Nanobody mutations against ethylmalonyl-CoA decarboxylase

Target, ethylmalonyl-CoA decarboxylase from Bacillales: MSSVLLERDYDGIVWFTINRPEKRNAINDEVMDALQDTIRLVEENDKVKVLVITGAGDQAFCSGGDLSEFHHLHTKEEAYRMLSKMGTILYSLLTLSKPTVALLNGMAVGGGCELATACDFRYAKQGIKAGFIQGTLGITTGWGGASMLFEKLPYAYALDLLLRAERVPIEKMVEYGWVHALLTEENRKEQCRKLLSPYLAQSVPVLRSYKQYAVKKWKTDEFRTKFFAEIEQCAVLWESEEHEEAVRTFLNRK

Starting nanobody (both chains numbered sequentially): QLQLVESGGGLVQAGGSLRLSCTASGSTYLMGWFRQGPGKEREFVAVINSNNGKLYYVDSVKGRFTISRDNAKNTLYLQMNSLKSEDTAVYYCAAAISLDPLEWEYWGKGTRVTVSS

Backbone model:
Amino acid sequence: MSSVLLERDYDGIVWFTINRPEKRNAINDEVMDALQDTIRLVEENDKVKVLVITGAGDQAFCSGGDLSEFHHLHTKEEAYRMLSKMGTILYSLLTLSKPTVALLNGMAVGGGCELATACDFRYAKQGIKAGFIQGTLGITTGWGGASMLFEKLPYAYALDLLLRAERVPIEKMVEYGWVHALLTEENRKEQCRKLLSPYLAQSVPVLRSYKQYAVKKWKTDEFRTKFFAEIEQCAVLWESEEHEEAVRTFLNRK
Amino acid sequence: QLQLVESGGGLVQAGGSLRLSCTASGSTYLMGWFRQGPGKEREFVAVINSNNGKLYYVDSVKGRFTISRDNAKNTLYLQMNSLKSEDTAVYYCAAAISLDPLEWEYWGKGTRVTVSS
């Protein structure tokens, strides 16, 4: 089975499905490359109106990066190279000139929350949890998630989600404005399509114009520098004593 | 589903040596050995981080056990020297593939090591 399912809908939706449910939809190089190509396709194709990103199965949307496929991560510089590849892709997703949706089919944690935050909207299955849990491992958001979250939520809500570093009920994410709709378990693609129908009724130039007003402030050297400085800080923490101690604590957990 | 298959257990006299192997069906982030002795809780023994090669040992085995890995074969080894009766346990191979969350998601069925006095 392919690690990605890509579908183009007749009404202008592109569906990007991470198809690694046995690995909680962790992102490997194949998924990264496919996402980068899909973002380019969506940007360039005048018949595409909306990109929807989701996960296969019902357990996880995305559990972050699949570290089992990365080698030679001895130094901060090597970690930064690994992190900034996905960071660059999420920056492209953030600044895409068409609407984007993360359809949370299941739990989103760590890098999965960063991916979801890069989208304009988050529609979530009822009863799931989500969390920016990176702090429990002595590291921070590695794909630019904090820079994006501070742009999209009120300051105190964004900071609370980052500092608590725990999975929270999806209802809290609705209250904070991170999640914009709750879906039932059945026919989630159809529920998503119904929510998107007013946007799909608009022309691509209209959608592009409004999205471009929103993303202009993020296409600056100032924001770009902040975004990648955040990623570099995660790479610094990757080598830290605090991260090492968190790993040792994990090893001793019963 | 990632599968882990252990081998190399057996009966050995105190002071002797034994080598355990664990073959993974795919790549891992953290991979290592746990053990559960009679009437005891499972404990970590030795772990390797595939990203940076860092090794971790429980204090009771430092200097006696050596973990190593053949990346080409996705095979983990545990060389156990100067074995003691306290090392008698079922040894399990375990693996994690991500930090989000960091969990031992995959376990082998175990291989028995008995150290006789």

All structures and binding effects here are model predictions, and experiments might show otherwise.

The first candidate, E103G+E105D in the binder's CDR3 loop, scored above the starting design. E103 had only grazed target F250, and glycine stayed at the edge of F250 and R253. The shorter D105 kept the salt bridge to target R24. Nearby, binder A96 and L99 settled against target F250, with L99 also gaining V247 and leaving L67 and W238. Glycine's flexibility may have let the loop resettle, though neither mutation was tested alone. This candidate became the parent.

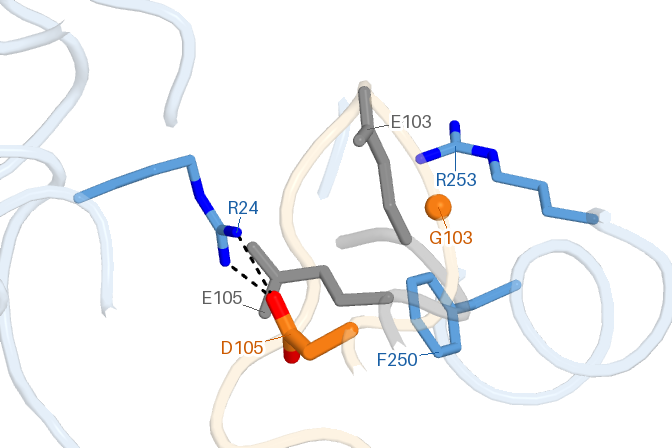
E103G+E105D near target R24, F250 and R253, with old side chains gray, new ones orange and target residues blue. Here and below, any dashes link polar atoms that lie close in one sampled model; some don't hold up in repeat predictions, and the text doesn't count them.

D100N was predicted to be harmless, scoring about level with the parent. Asparagine still lay against target R24 and kept a backbone hydrogen bond to target R253, but the neutral amide gave up the salt bridge with R24. That charge pair apparently added little overall. The parent was kept.

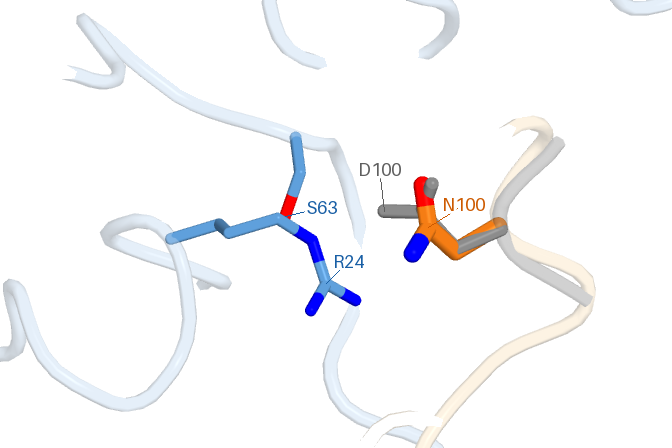
D100N with target R24 and S63.

W104Y was strongly disfavored by the calculation. Tryptophan had rested on target F250, L251 and R253 and hydrogen-bonded to the backbone of F250 and R253. Tyrosine retained only the packing on F250 and L251. Binder D100 also lost its packing on target R24, as did binder W107 on target K254. The indole's broad face and NH donor probably suited this helix end in a way a phenol could not.

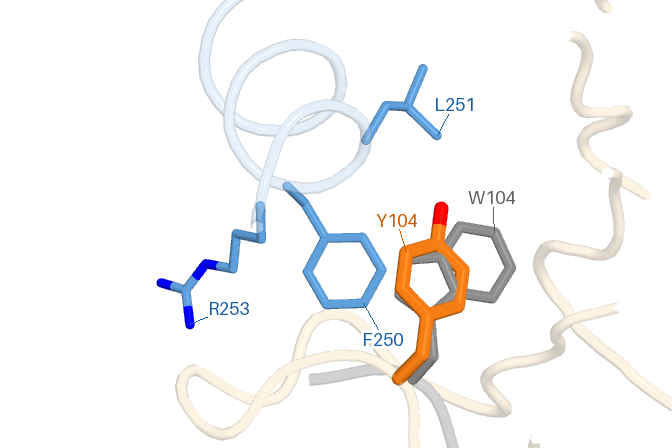
W104Y beside target F250, L251 and R253.

K54W+Y56I, in the CDR2 region, was expected to reduce affinity sharply. In the parent, K54 formed a salt bridge with target E244, while Y56 hydrogen-bonded to E244 and lay along V247, R248 and L251 of the same helix. The candidate could not be placed reliably, so its contacts were unknown. Removing the charge and hydroxyl that engaged E244 was a plausible cause.

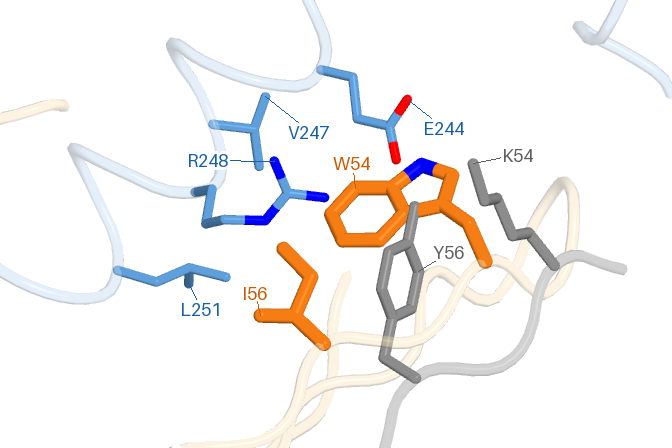
K54W+Y56I with target E244, V247, R248 and L251.

G103W+W104L scored far below the parent. The new tryptophan reached target R24, but leucine at 104 held only target F250, without the backbone hydrogen bonds. Binder L30 and A96 came off F250, and binder E41 lost its salt bridge to target K254. Although binder L99 regained target L67 and W238, a tryptophan at 103 did not appear to substitute for one at 104.

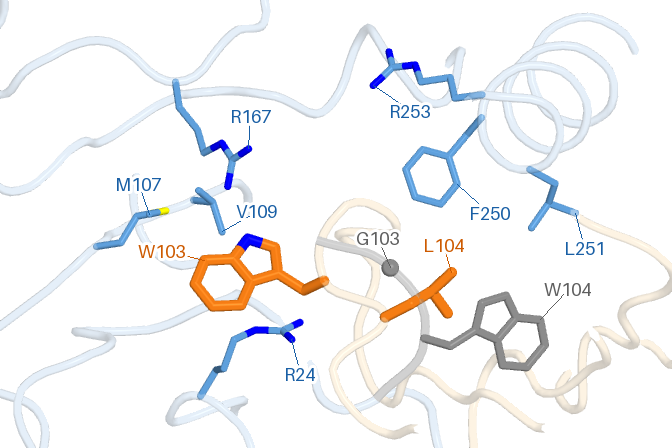
G103W+W104L among target residues including R24, F250, L251 and R253.

P101E+L102E was predicted to be helpful. Position 101 exchanged proline's contact with target I133 for packing and a salt bridge with target R167. L102 had only skimmed a mostly basic patch, whereas E102 leaned on target R24. Binder L99 also gained a backbone hydrogen bond to target R253. Acidic side chains likely matched these arginine-rich surroundings better than nonpolar ones. Both mutations were carried forward in the new parent.

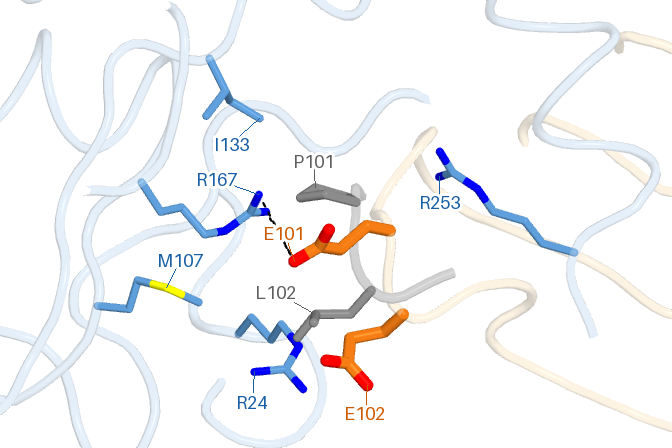
P101E+L102E with target R24, M107, I133, R167 and R253.

With N51K+K54N, the nanobody was predicted to bind much worse. N51 had nestled against target F70 and L73, with a main-chain hydrogen bond to L73, and K54 had paired with target E244. No dependable bound structure emerged. The long, charged lysine may have fitted poorly against the target loop, and asparagine at 54 could not form a salt bridge, but the two effects were not separable.

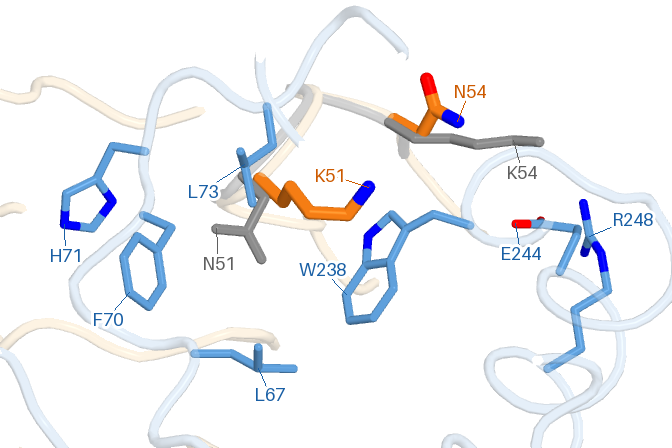
N51K+K54N laid onto the earlier design's pose, near target F70, L73, E244 and R248.

The calculation disfavored W104F. Phenylalanine preserved packing on target F250 and L251 but lost the contact with R253 and the hydrogen bonds to the target backbone. A backbone hydrogen bond to R253 passed from binder L99 to E101, and binder E102 and Y106 slipped off target R24 and K23, respectively. As with tyrosine, a smaller aromatic ring seemed to do only part of tryptophan's job.

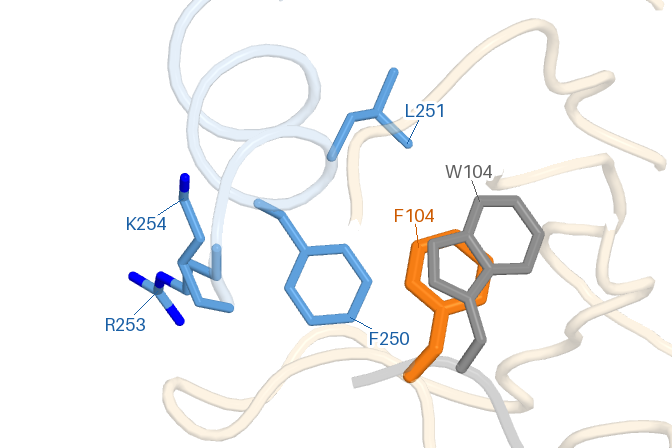
W104F beside target F250, L251, R253 and K254.

E101A+E102L was predicted to be very harmful. Alanine lost the salt bridge to target R167 and scarcely reached the surface. The restored leucine at 102 met target R24 and M107, while binder L99 lost its backbone hydrogen bond to target R253. The result supported the idea that this stretch of CDR3 benefited from negative charge, without showing which position mattered more.

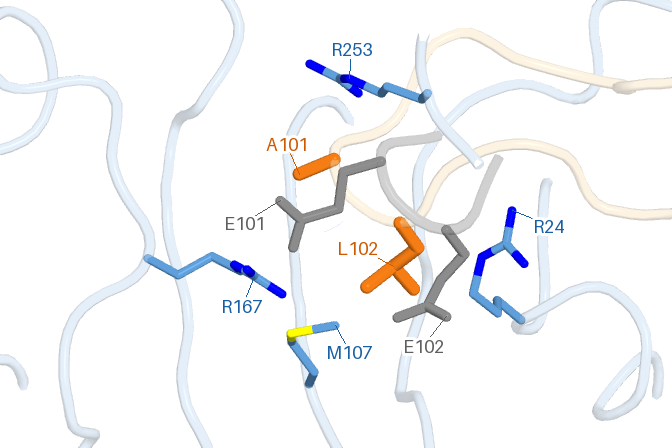
E101A+E102L with target R24, M107, R167 and R253.

A large drop in affinity was expected for S50L+Y56D. S50 had only brushed target H71, but Y56 had covered the target helix from E244 to L251. The model found no trustworthy placement for this candidate. Aspartate removed the aromatic surface and would have put a negative charge near target E244, a likely cost, although leucine at 50 could also have contributed.

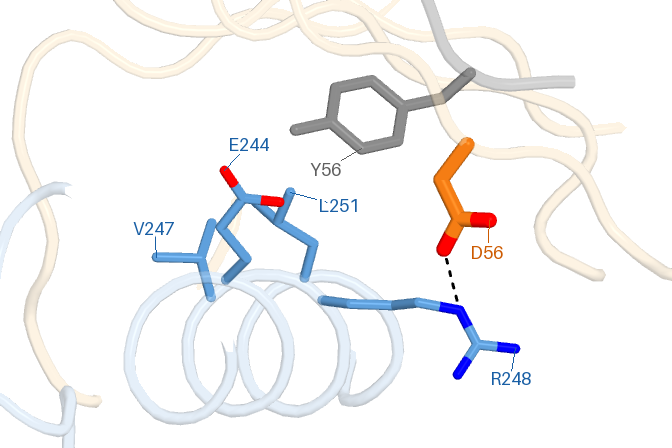
Y56D with target E244, V247, R248 and L251.

L99F scored well below the parent, by a large margin. Phenylalanine kept leucine's contacts with target L137, V247 and F250 and added H243, but the backbone hydrogen bond to target R253 disappeared. Binder I97, E102 and Y106 lost packing on target D66, R24 and K23, respectively. The bulkier ring probably fitted this hydrophobic site only by displacing the surrounding loop.

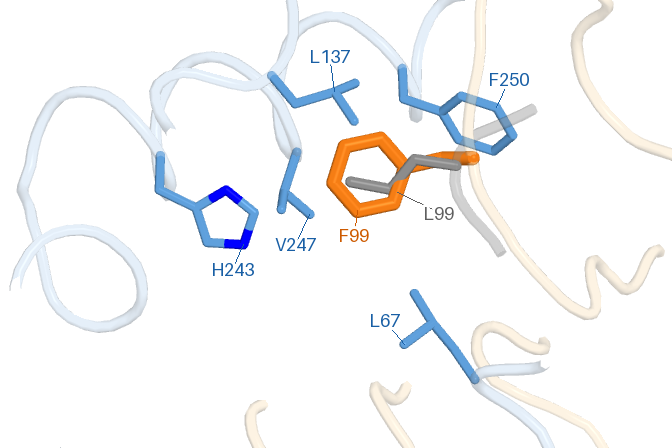
L99F among target L67, L137, H243, V247 and F250.

S50R+G103E was predicted to bind worse. Neither new side chain gained a firm hold: R50 hovered near target F70 and H71, and E103 near target F250, R253 and K254. Binder E101 switched its salt bridge from target R167 to R24, and binder D100 gained a backbone hydrogen bond to R167. Meanwhile binder E102 left R24, and binder L99 lost its bond to R253. Giving up glycine may have rearranged CDR3, though an effect of the arginine could not be excluded.

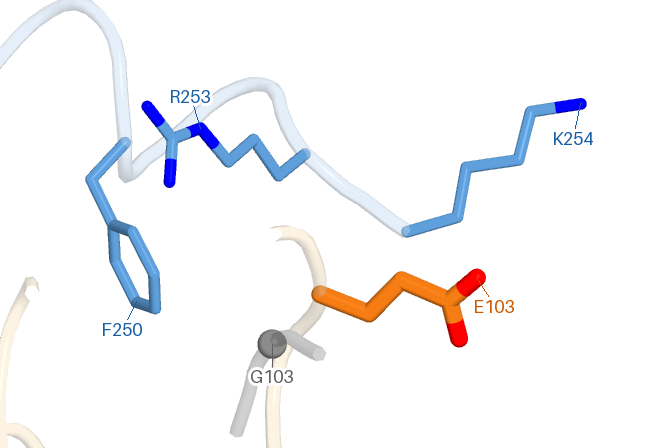
G103E near target F250, R253 and K254.

The framework mutation V47Y was heavily disfavored by the calculation. Valine had sat against target L251, and with tyrosine the binding arrangement became uncertain. The much larger side chain probably lacked room against the target helix, but there were no reliable contacts to confirm this.

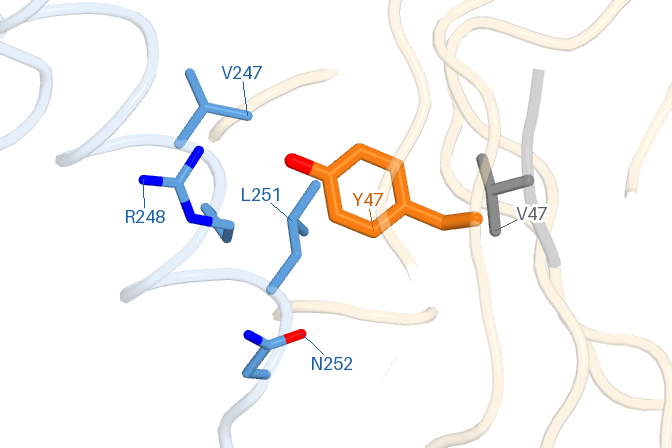
V47Y with target V247, R248, L251 and N252.

A96G+E101D was expected to reduce affinity greatly. Without alanine's methyl group, position 96 lost its hold on target F250. D101 kept the salt bridge to target R167 but lacked glutamate's packing against it, and binder L99 lost its backbone hydrogen bond to target R253. Lost packing, a looser backbone or both may have been responsible, since preserving the charge was not enough.

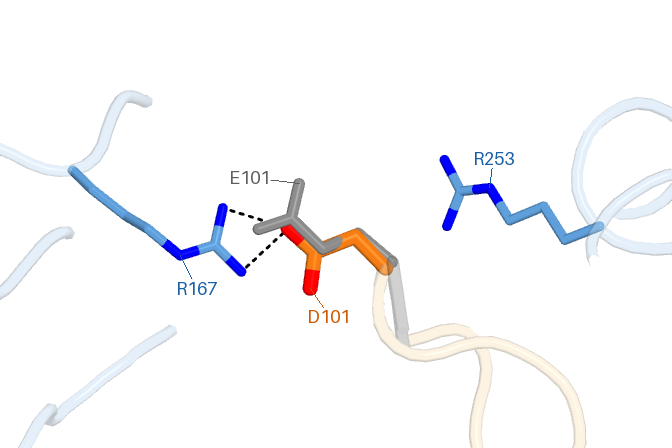
E101D beside target R167 and R253.

D100N, retried on the parent that now carried E101 and E102, was expected to enhance affinity. Aspartate and asparagine both lay against target R24 and made a backbone hydrogen bond to target R253, so this time there was no salt bridge to lose. Binder E102 moved from R24 into a salt bridge with target R167, and binder R42 gained a backbone hydrogen bond to target K254. Binder L99 lost its bond to R253, and binder Y106 left target K23. Neutralizing position 100 may have eased repulsion among consecutive acidic residues, which would explain why it made little difference before the glutamates arrived. The mutation was kept.

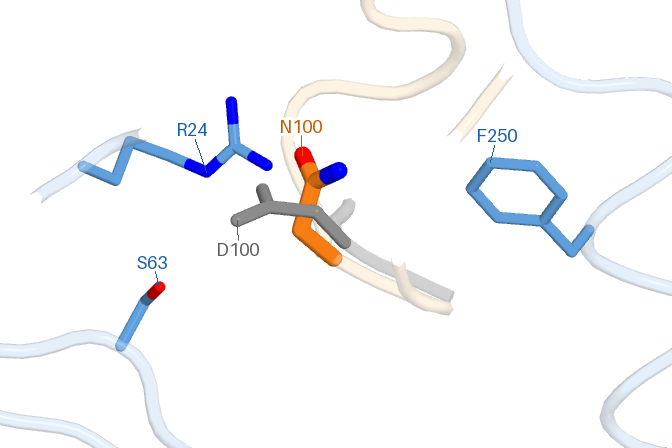
D100N with target R24, S63 and F250.

The best design overall carried D100N+P101E+L102E+E103G+E105D. It scored far above the starting nanobody, and its interface was predicted with confidence.

Final sequence: QLQLVESGGGLVQAGGSLRLSCTASGSTYLMGWFRQGPGKEREFVAVINSNNGKLYYVDSVKGRFTISRDNAKNTLYLQMNSLKSEDTAVYYCAAAISLNEEGWDYWGKGTRVTVSS

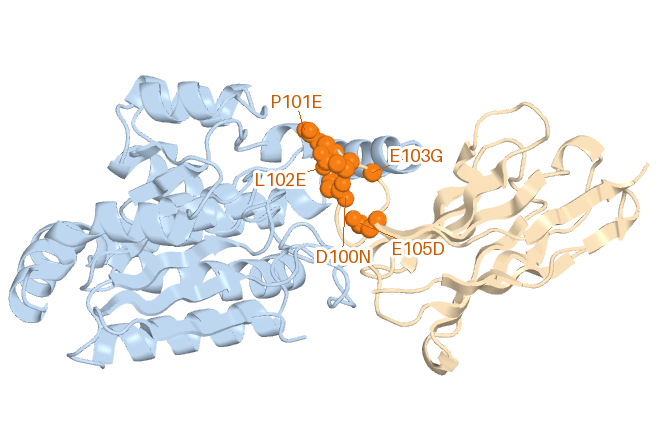
The whole final complex, with the target pale blue, the binder pale orange and side chains that differ from the start as orange spheres.

Taken together, the predictions favored a binder that fitted closely around the target's C-terminal helix. Binder L30, A96, L99 and W104 gathered on target F250, while binder F44, V47, Y56 and W104 covered target L251. The preferred side chains were tryptophan at 104, offering both packing and hydrogen bonding, leucine at 99 and compact valine at 47. Binder K54 and Y56 supplied a positive charge and a hydroxyl for target E244, although they were changed only in double mutants. Binder N51, N52 and I97 held the target loop spanning D66 to H74 through packing and backbone hydrogen bonds.

Facing target R167 and R24, the calculation favored glutamates at binder 101 and 102 and an acidic residue at 105, with neutral asparagine at 100 and glycine at 103. It disfavored aromatic bulk at 47 or 99, smaller replacements for W104, and combinations that removed the partners of target E244, trimmed A96 and E101, stripped the charge from 101 and 102, or put a large side chain at 103.